Nanobody designs against a Desulfuromonadia HEPN domain-containing protein

The binder, a nanobody, covers a mostly helical surface and an adjoining loop on a HEPN domain-containing protein from Desulfuromonadia. Every structure and binding outcome here is a computed prediction, not a measurement.

Target sequence: MNHIEQARLLLRMAAKDMRAMDLMIAPESIDDEIFGFHAQQAVEKSLKAWITAADGSYGFIHDLRVLLLTLREMGCDIEQFRHLIMLTPFAAQLRYEPMETIDAPLDRPALRQQVQALHDHVQSAIAAAKPVA

Starting nanobody: QVQLQESGGGLVQAGGSLRLSCAASGTISSFNIMGWYRQAPGKEREFVAAIASIGLTMYADSVKGRFTISRDNAKNTVYLQMNSLKPEDTAVYYCAVFDLDVSGRPLPSYWGQGTQVTVSS

Numbering is sequential along each chain and follows no antibody scheme. The nanobody's CDR1 starts out beside target Gln80 and His83, CDR2 across Met86 and Leu87 toward Asp103, and CDR3 against Leu68, Leu69, Arg72 and Arg82. Each design makes two swaps in the incumbent, the best design so far. Swapped residues are always the binder's, and the partners they touch are the target's.

Design 1 has glycine in place of Phe31, which rests against Gln80, His83 and Gln114 from CDR1, and arginine in place of Tyr59, which lies against Asp103 from CDR2. Predicted affinity increases greatly, and this becomes the incumbent. Gly31 forms a backbone-to-backbone hydrogen bond with His83, Arg59 adds a salt bridge to Asp103, and binder Ser29 and Ser53 gain hydrogen bonds to Arg82 and His83. Losing the ring probably lets CDR1 settle closer while arginine complements the acidic loop, though the two effects cannot be separated.

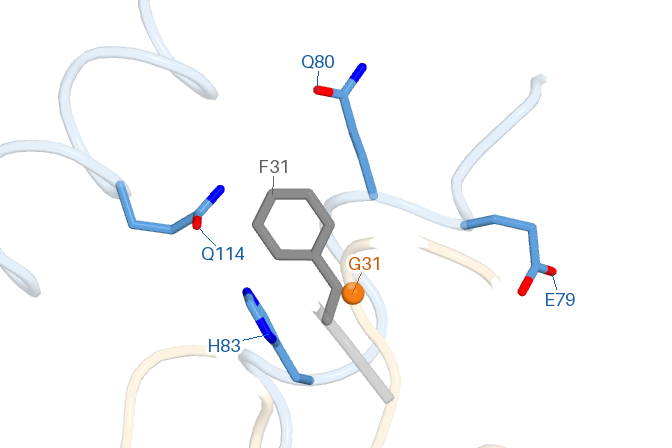
Glycine in place of Phe31 near target Gln80, His83 and Gln114, with the old side chain gray, the new residue orange and the target's residues blue. In every panel, a dashed line is a polar contact in that particular model; some don't hold up in repeat predictions, and the text doesn't count them.

Design 2 puts arginine in place of Gly31, the backbone partner of His83, and alanine in place of CDR3's Phe98, whose backbone hydrogen-bonds to Arg82. It is expected to be a much weaker binder. The pose shifts and both bonds disappear, with Arg31 lying against Gln80 and His83. A long side chain may hold CDR1 away, and the missing phenylalanine ring may have supported CDR3.

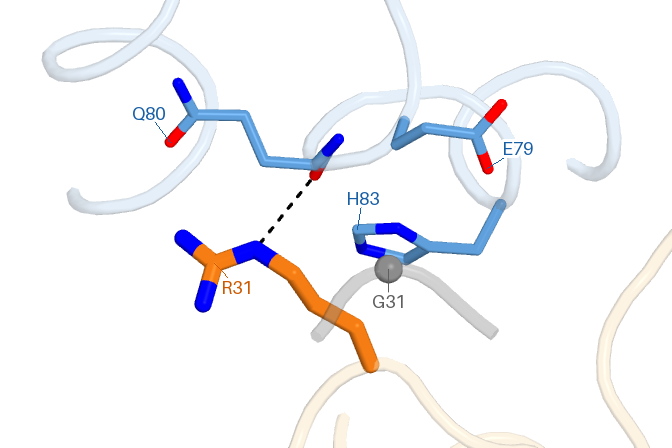
Arginine in place of Gly31, with target Glu79, Gln80 and His83.

Design 3 tries leucine in place of Gly31, again at the His83 backbone bond, and proline in place of Ile51, which only grazes Met86. Predicted affinity decreases sharply. No reliable binding pose emerges, so there are no new contacts to interpret. Leucine could crowd the helix, and proline, lacking an amide hydrogen, could disturb the strand leading into CDR2.

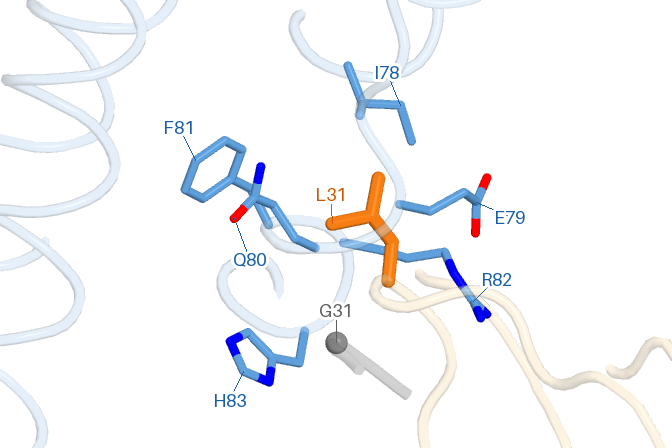
Leucine in place of Gly31, overlaid on the earlier design's pose beside target residues Ile78 to His83.

Design 4 changes CDR3, with glutamine in place of Val102, which sits against Ile85, and aspartate in place of Ser103, which brushes Glu97. Predicted affinity is essentially unchanged, and the incumbent stays. Both new residues merely skim Leu69. Binder Pro106 picks up Ile85 while Leu100 leaves Leu68, so gains and losses may cancel.

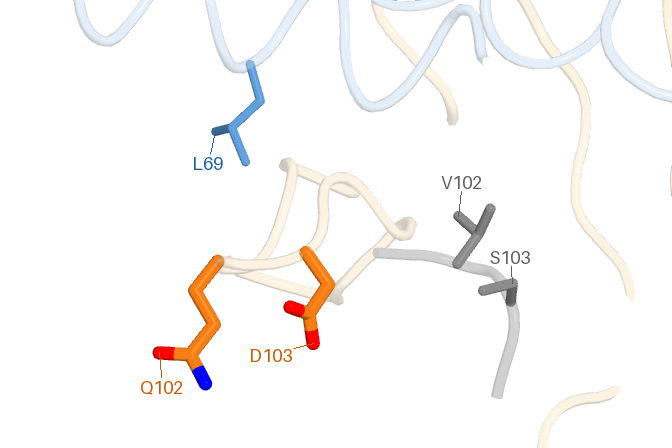
Glutamine in place of Val102 and aspartate in place of Ser103 near target Leu69, with the old binder overlaid on the new pose.

Design 5 carries asparagine in place of Leu56, which covers Met86 and Leu87, and threonine in place of Asp99, which forms salt bridges with Arg72 and Arg82. A much weaker binder is expected. The model cannot place it with confidence. Likely causes are a polar amide facing a hydrophobic patch and the loss of the charge that pairs with both arginines.

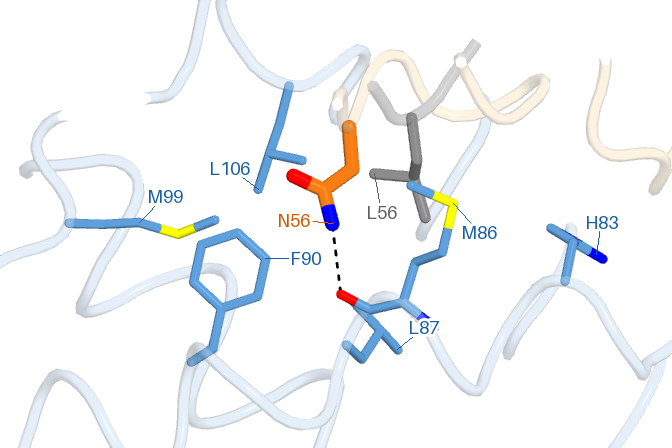
Asparagine in place of Leu56, with target residues including His83, Met86, Leu87 and Phe90.

Design 6 has methionine in place of Ile51, at the fringe of Met86, and glutamate in place of Thr57, which hydrogen-bonds to Asp103. Predicted affinity decreases. Met51 remains as marginal a contact as isoleucine, while Glu57 reaches Ala104 but brings its negative charge close to Asp103. Trading a hydrogen bond for repulsion is the more plausible cause.

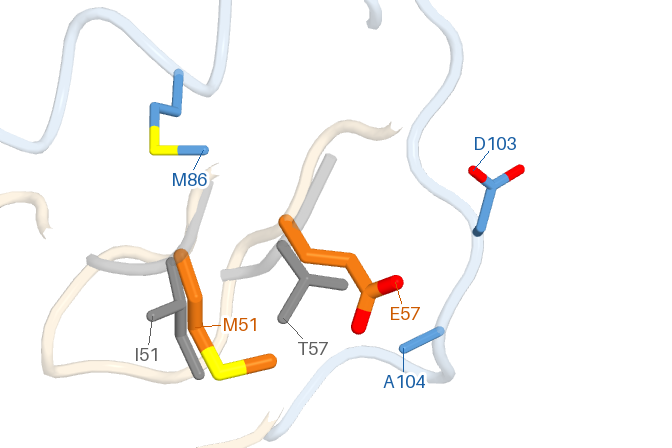
Glutamate in place of Thr57 and methionine in place of Ile51, with target Met86, Asp103 and Ala104.

Design 7 puts aspartate in place of Ala52, which sits against His83, and tyrosine in place of Arg59, the salt-bridge partner of Asp103. The result is expected to be a far weaker binder, and its pose is uncertain. Tyrosine cannot supply the charge pairing, but the starting design docks with it, so burying a carboxylate at position 52 may do additional harm.

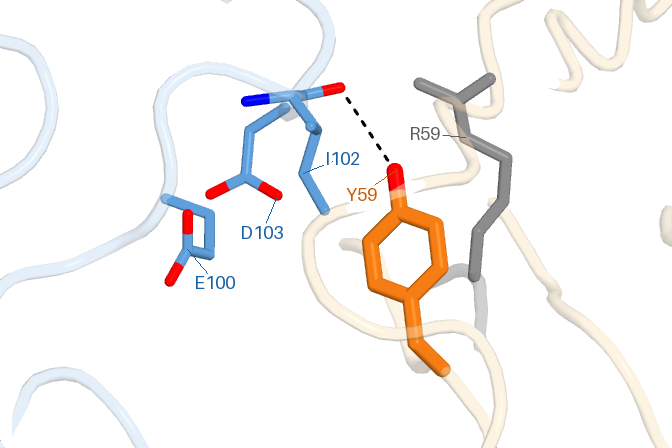
Tyrosine in place of Arg59, with target Glu100, Ile102 and Asp103.

Design 8 uses serine in place of Ala52, against His83, and arginine in place of Val97, a CDR3 residue with no lasting target contact. It is expected to be a stronger binder and takes over as the incumbent. Ser52 keeps the His83 contact, binder Thr57 gains a backbone-to-backbone bond with Asp103, and Leu100 reaches Arg65, although Ser53 loses its bond to His83. Arg97 lands near the like-charged Arg82, so the local contacts do not explain the gain; a subtle reseating of the loops might.

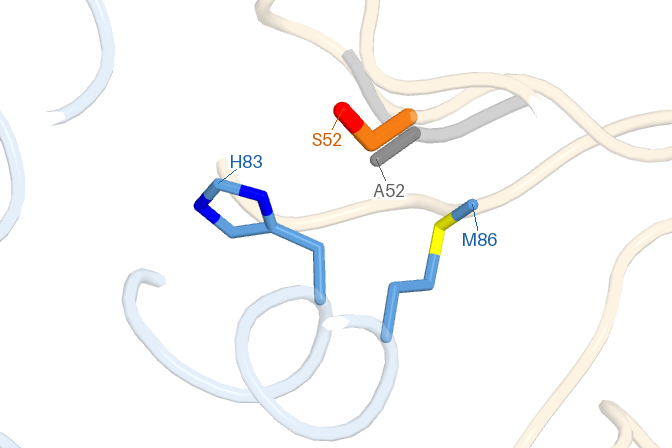
Serine in place of Ala52, with target His83 and Met86.

Design 9 brings phenylalanine in place of Met58, which nestles among Met86, Pro89, Glu100 and Ile102, and glutamine in place of Asp99, the partner of Arg72 and Arg82. Predicted affinity decreases steeply, leaving no dependable pose. A rigid ring may not fit where flexible methionine does. As in design 5, neutralizing position 99 accompanies a large loss, though neither design isolates it.

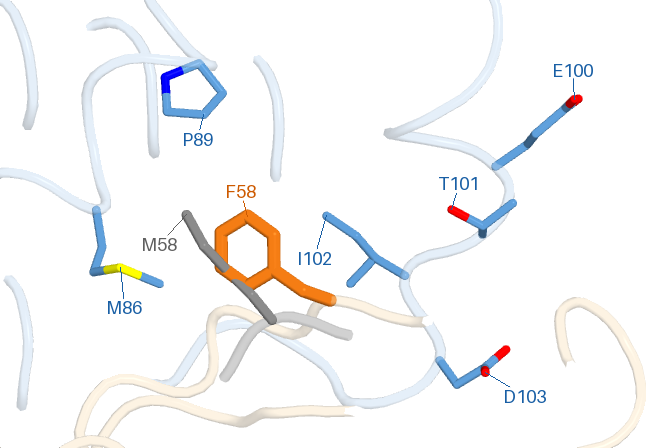
Phenylalanine in place of Met58, with target Met86, Pro89 and Glu100 to Asp103.

Design 10 has alanine in place of Ser30, which lightly touches Gln80, and arginine in place of Gly31, whose backbone now bonds to both Glu79 and His83. This is expected to be a much weaker binder. Ala30 makes no stable contact and Arg31 keeps only a contact with Gln80, while binder Ser29 and Phe98 lose their bonds to Arg82. With Phe98 retained this time, the suspicion that bulk at position 31 displaces CDR1 grows.

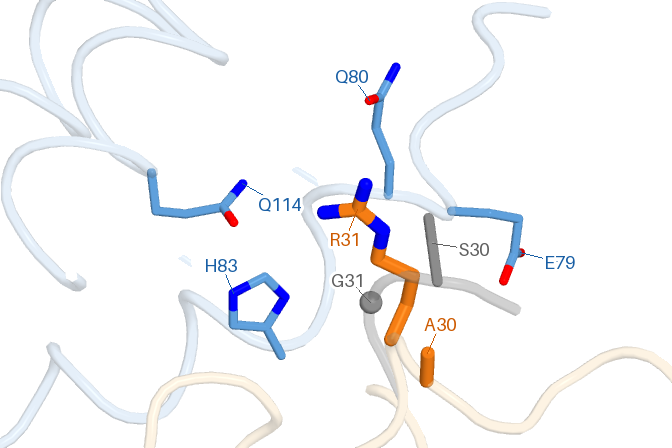
Arginine in place of Gly31 and alanine in place of Ser30, with target Glu79, Gln80, His83 and Gln114.

Design 11 tries leucine in place of Arg97, which lies near Arg82, and glutamate in place of Val102, whose backbone now bonds to Arg65. Predicted affinity holds about level, so the incumbent remains. Leu97 has no persistent partner and Glu102 just reaches Leu69. Binder Arg105 gains a salt bridge with Glu97, perhaps offsetting Leu100's loss of Arg65 and Leu68. Arginine at binder position 97 appears dispensable, at least in this combination.

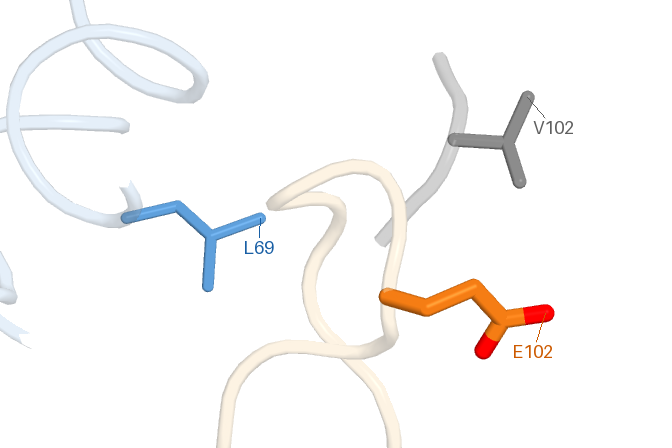
Glutamate in place of Val102 near target Leu69, with the old binder overlaid on the new pose.

Design 12 puts arginine in place of Ser53, at the edge of His83, and tryptophan in place of Arg59, which pairs with Asp103. The decrease in predicted affinity is large, and the model settles on no convincing complex. As in design 7, an aromatic ring cannot make the salt bridge, and arginine may also be too big beside His83.

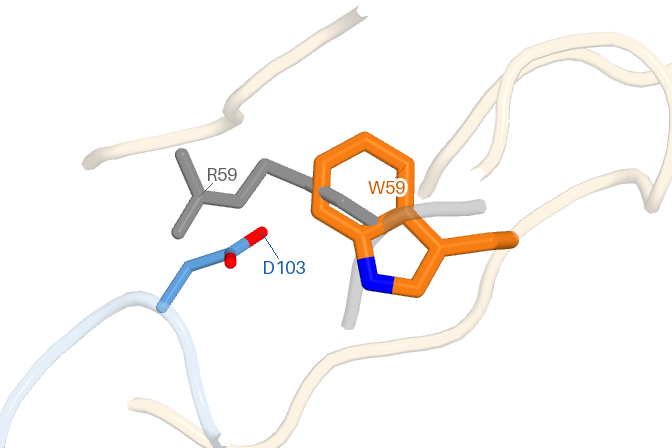
Tryptophan in place of Arg59, with target Asp103.

Design 13 has glutamate in place of CDR1's Asn32, which brushes Arg82 and His83, and valine in place of Thr57, which holds Asp103 through packing and hydrogen bonds. Predicted affinity increases, making this the incumbent. Glu32 forms a salt bridge with Arg82 despite the nearby Glu79, and binder Ser29 moves its bond from Arg82 to the Glu79 backbone. Val57 gives up the hydroxyl but keeps the backbone bond to Asp103 and rests on Ala104. Both the new charge pair and the nonpolar contact may contribute.

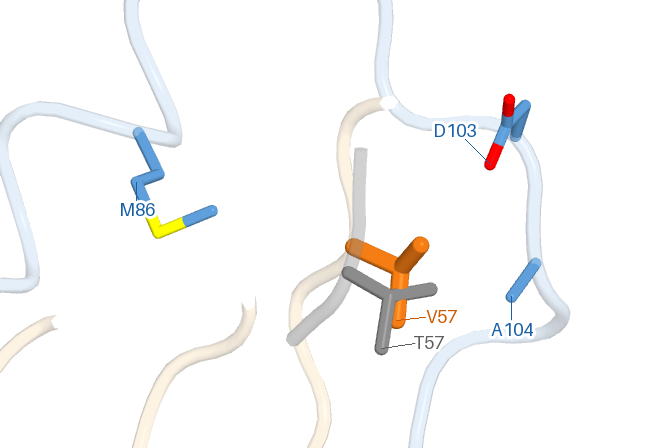
Valine in place of Thr57, with target Met86, Asp103 and Ala104.

Design 14 carries phenylalanine in place of Gly31, which bonds to the His83 backbone, and threonine in place of Ile33, which covers His83 and Met86. A far weaker binder is expected. Phe31 lies on Gln80 and His83 without the backbone bond, and Thr33 retains only Met86. Binder Val57 also loses its bond to Asp103, suggesting that a disturbance in CDR1 can spread across the interface.

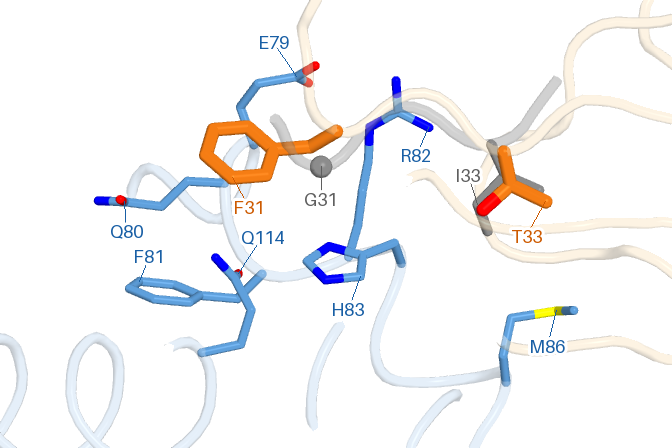
Phenylalanine in place of Gly31 and threonine in place of Ile33, with target Glu79 to His83, Met86 and Gln114.

Design 15 uses serine in place of Gly31 and threonine in place of Ser52, both of which contact His83. Predicted affinity decreases greatly. Ser31 touches Gln80 and His83 but lacks the backbone bond, and while Thr52 adds Met86, binder Ile54 comes off His83. Even a small side chain at position 31 may prevent the close approach, though the branched threonine could share the blame.

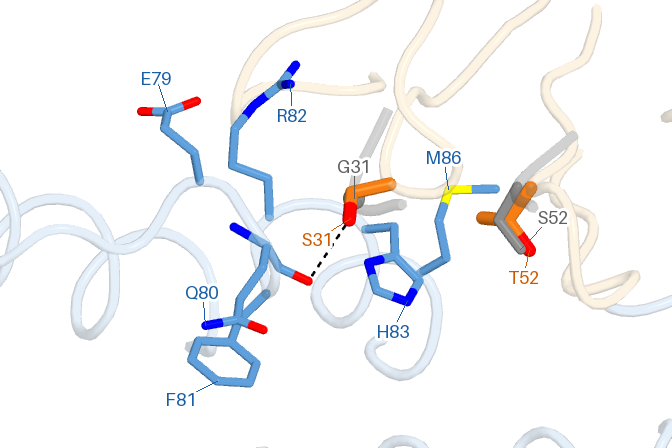
Serine in place of Gly31 and threonine in place of Ser52, with target Glu79 to His83 and Met86.

Design 13 is the best overall, with a confidently modelled interface and a predicted affinity far above the start. It carries forward Gly31, Glu32, Ser52, Val57, Arg59 and Arg97.

Final nanobody: QVQLQESGGGLVQAGGSLRLSCAASGTISSGEIMGWYRQAPGKEREFVAAISSIGLVMRADSVKGRFTISRDNAKNTVYLQMNSLKPEDTAVYYCARFDLDVSGRPLPSYWGQGTQVTVSS

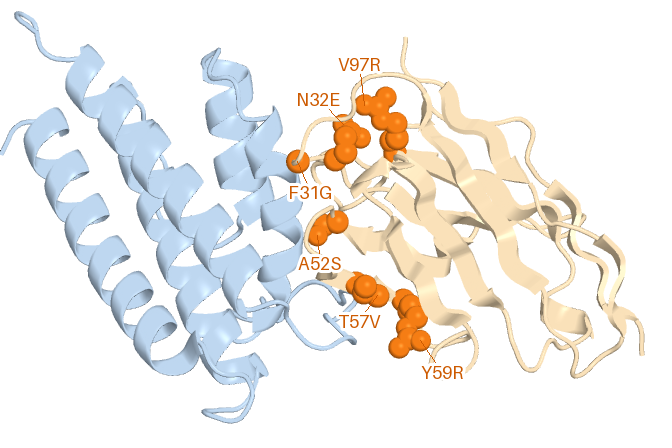
The whole final complex, with the target pale blue, the binder pale orange and side chains that differ from the start as orange spheres.

For this target, the predictions favor a close backbone approach to His83, with glycine at binder position 31 and a small residue such as serine at 52. They favor acids at binder positions 32 and 99 facing target Arg82, the latter also reaching Arg72, and arginine at 59 facing target Asp103. Beside that arginine, a compact, uncharged residue at 57 suits the backbone bond to the same loop. The preferred designs keep binder Ile33, Leu56 and Met58 over the hydrophobic patch around target Met86, and Leu100 against Leu68, Leu69 and Ile85, while binder positions 97, 102 and 103 look more tolerant. Since every swap comes paired, the warnings are inferences: avoid any side chain at binder position 31, acids at 52 or 57, aromatics at 58 or 59, polar replacements at 33 or 56, and a neutral residue at 99.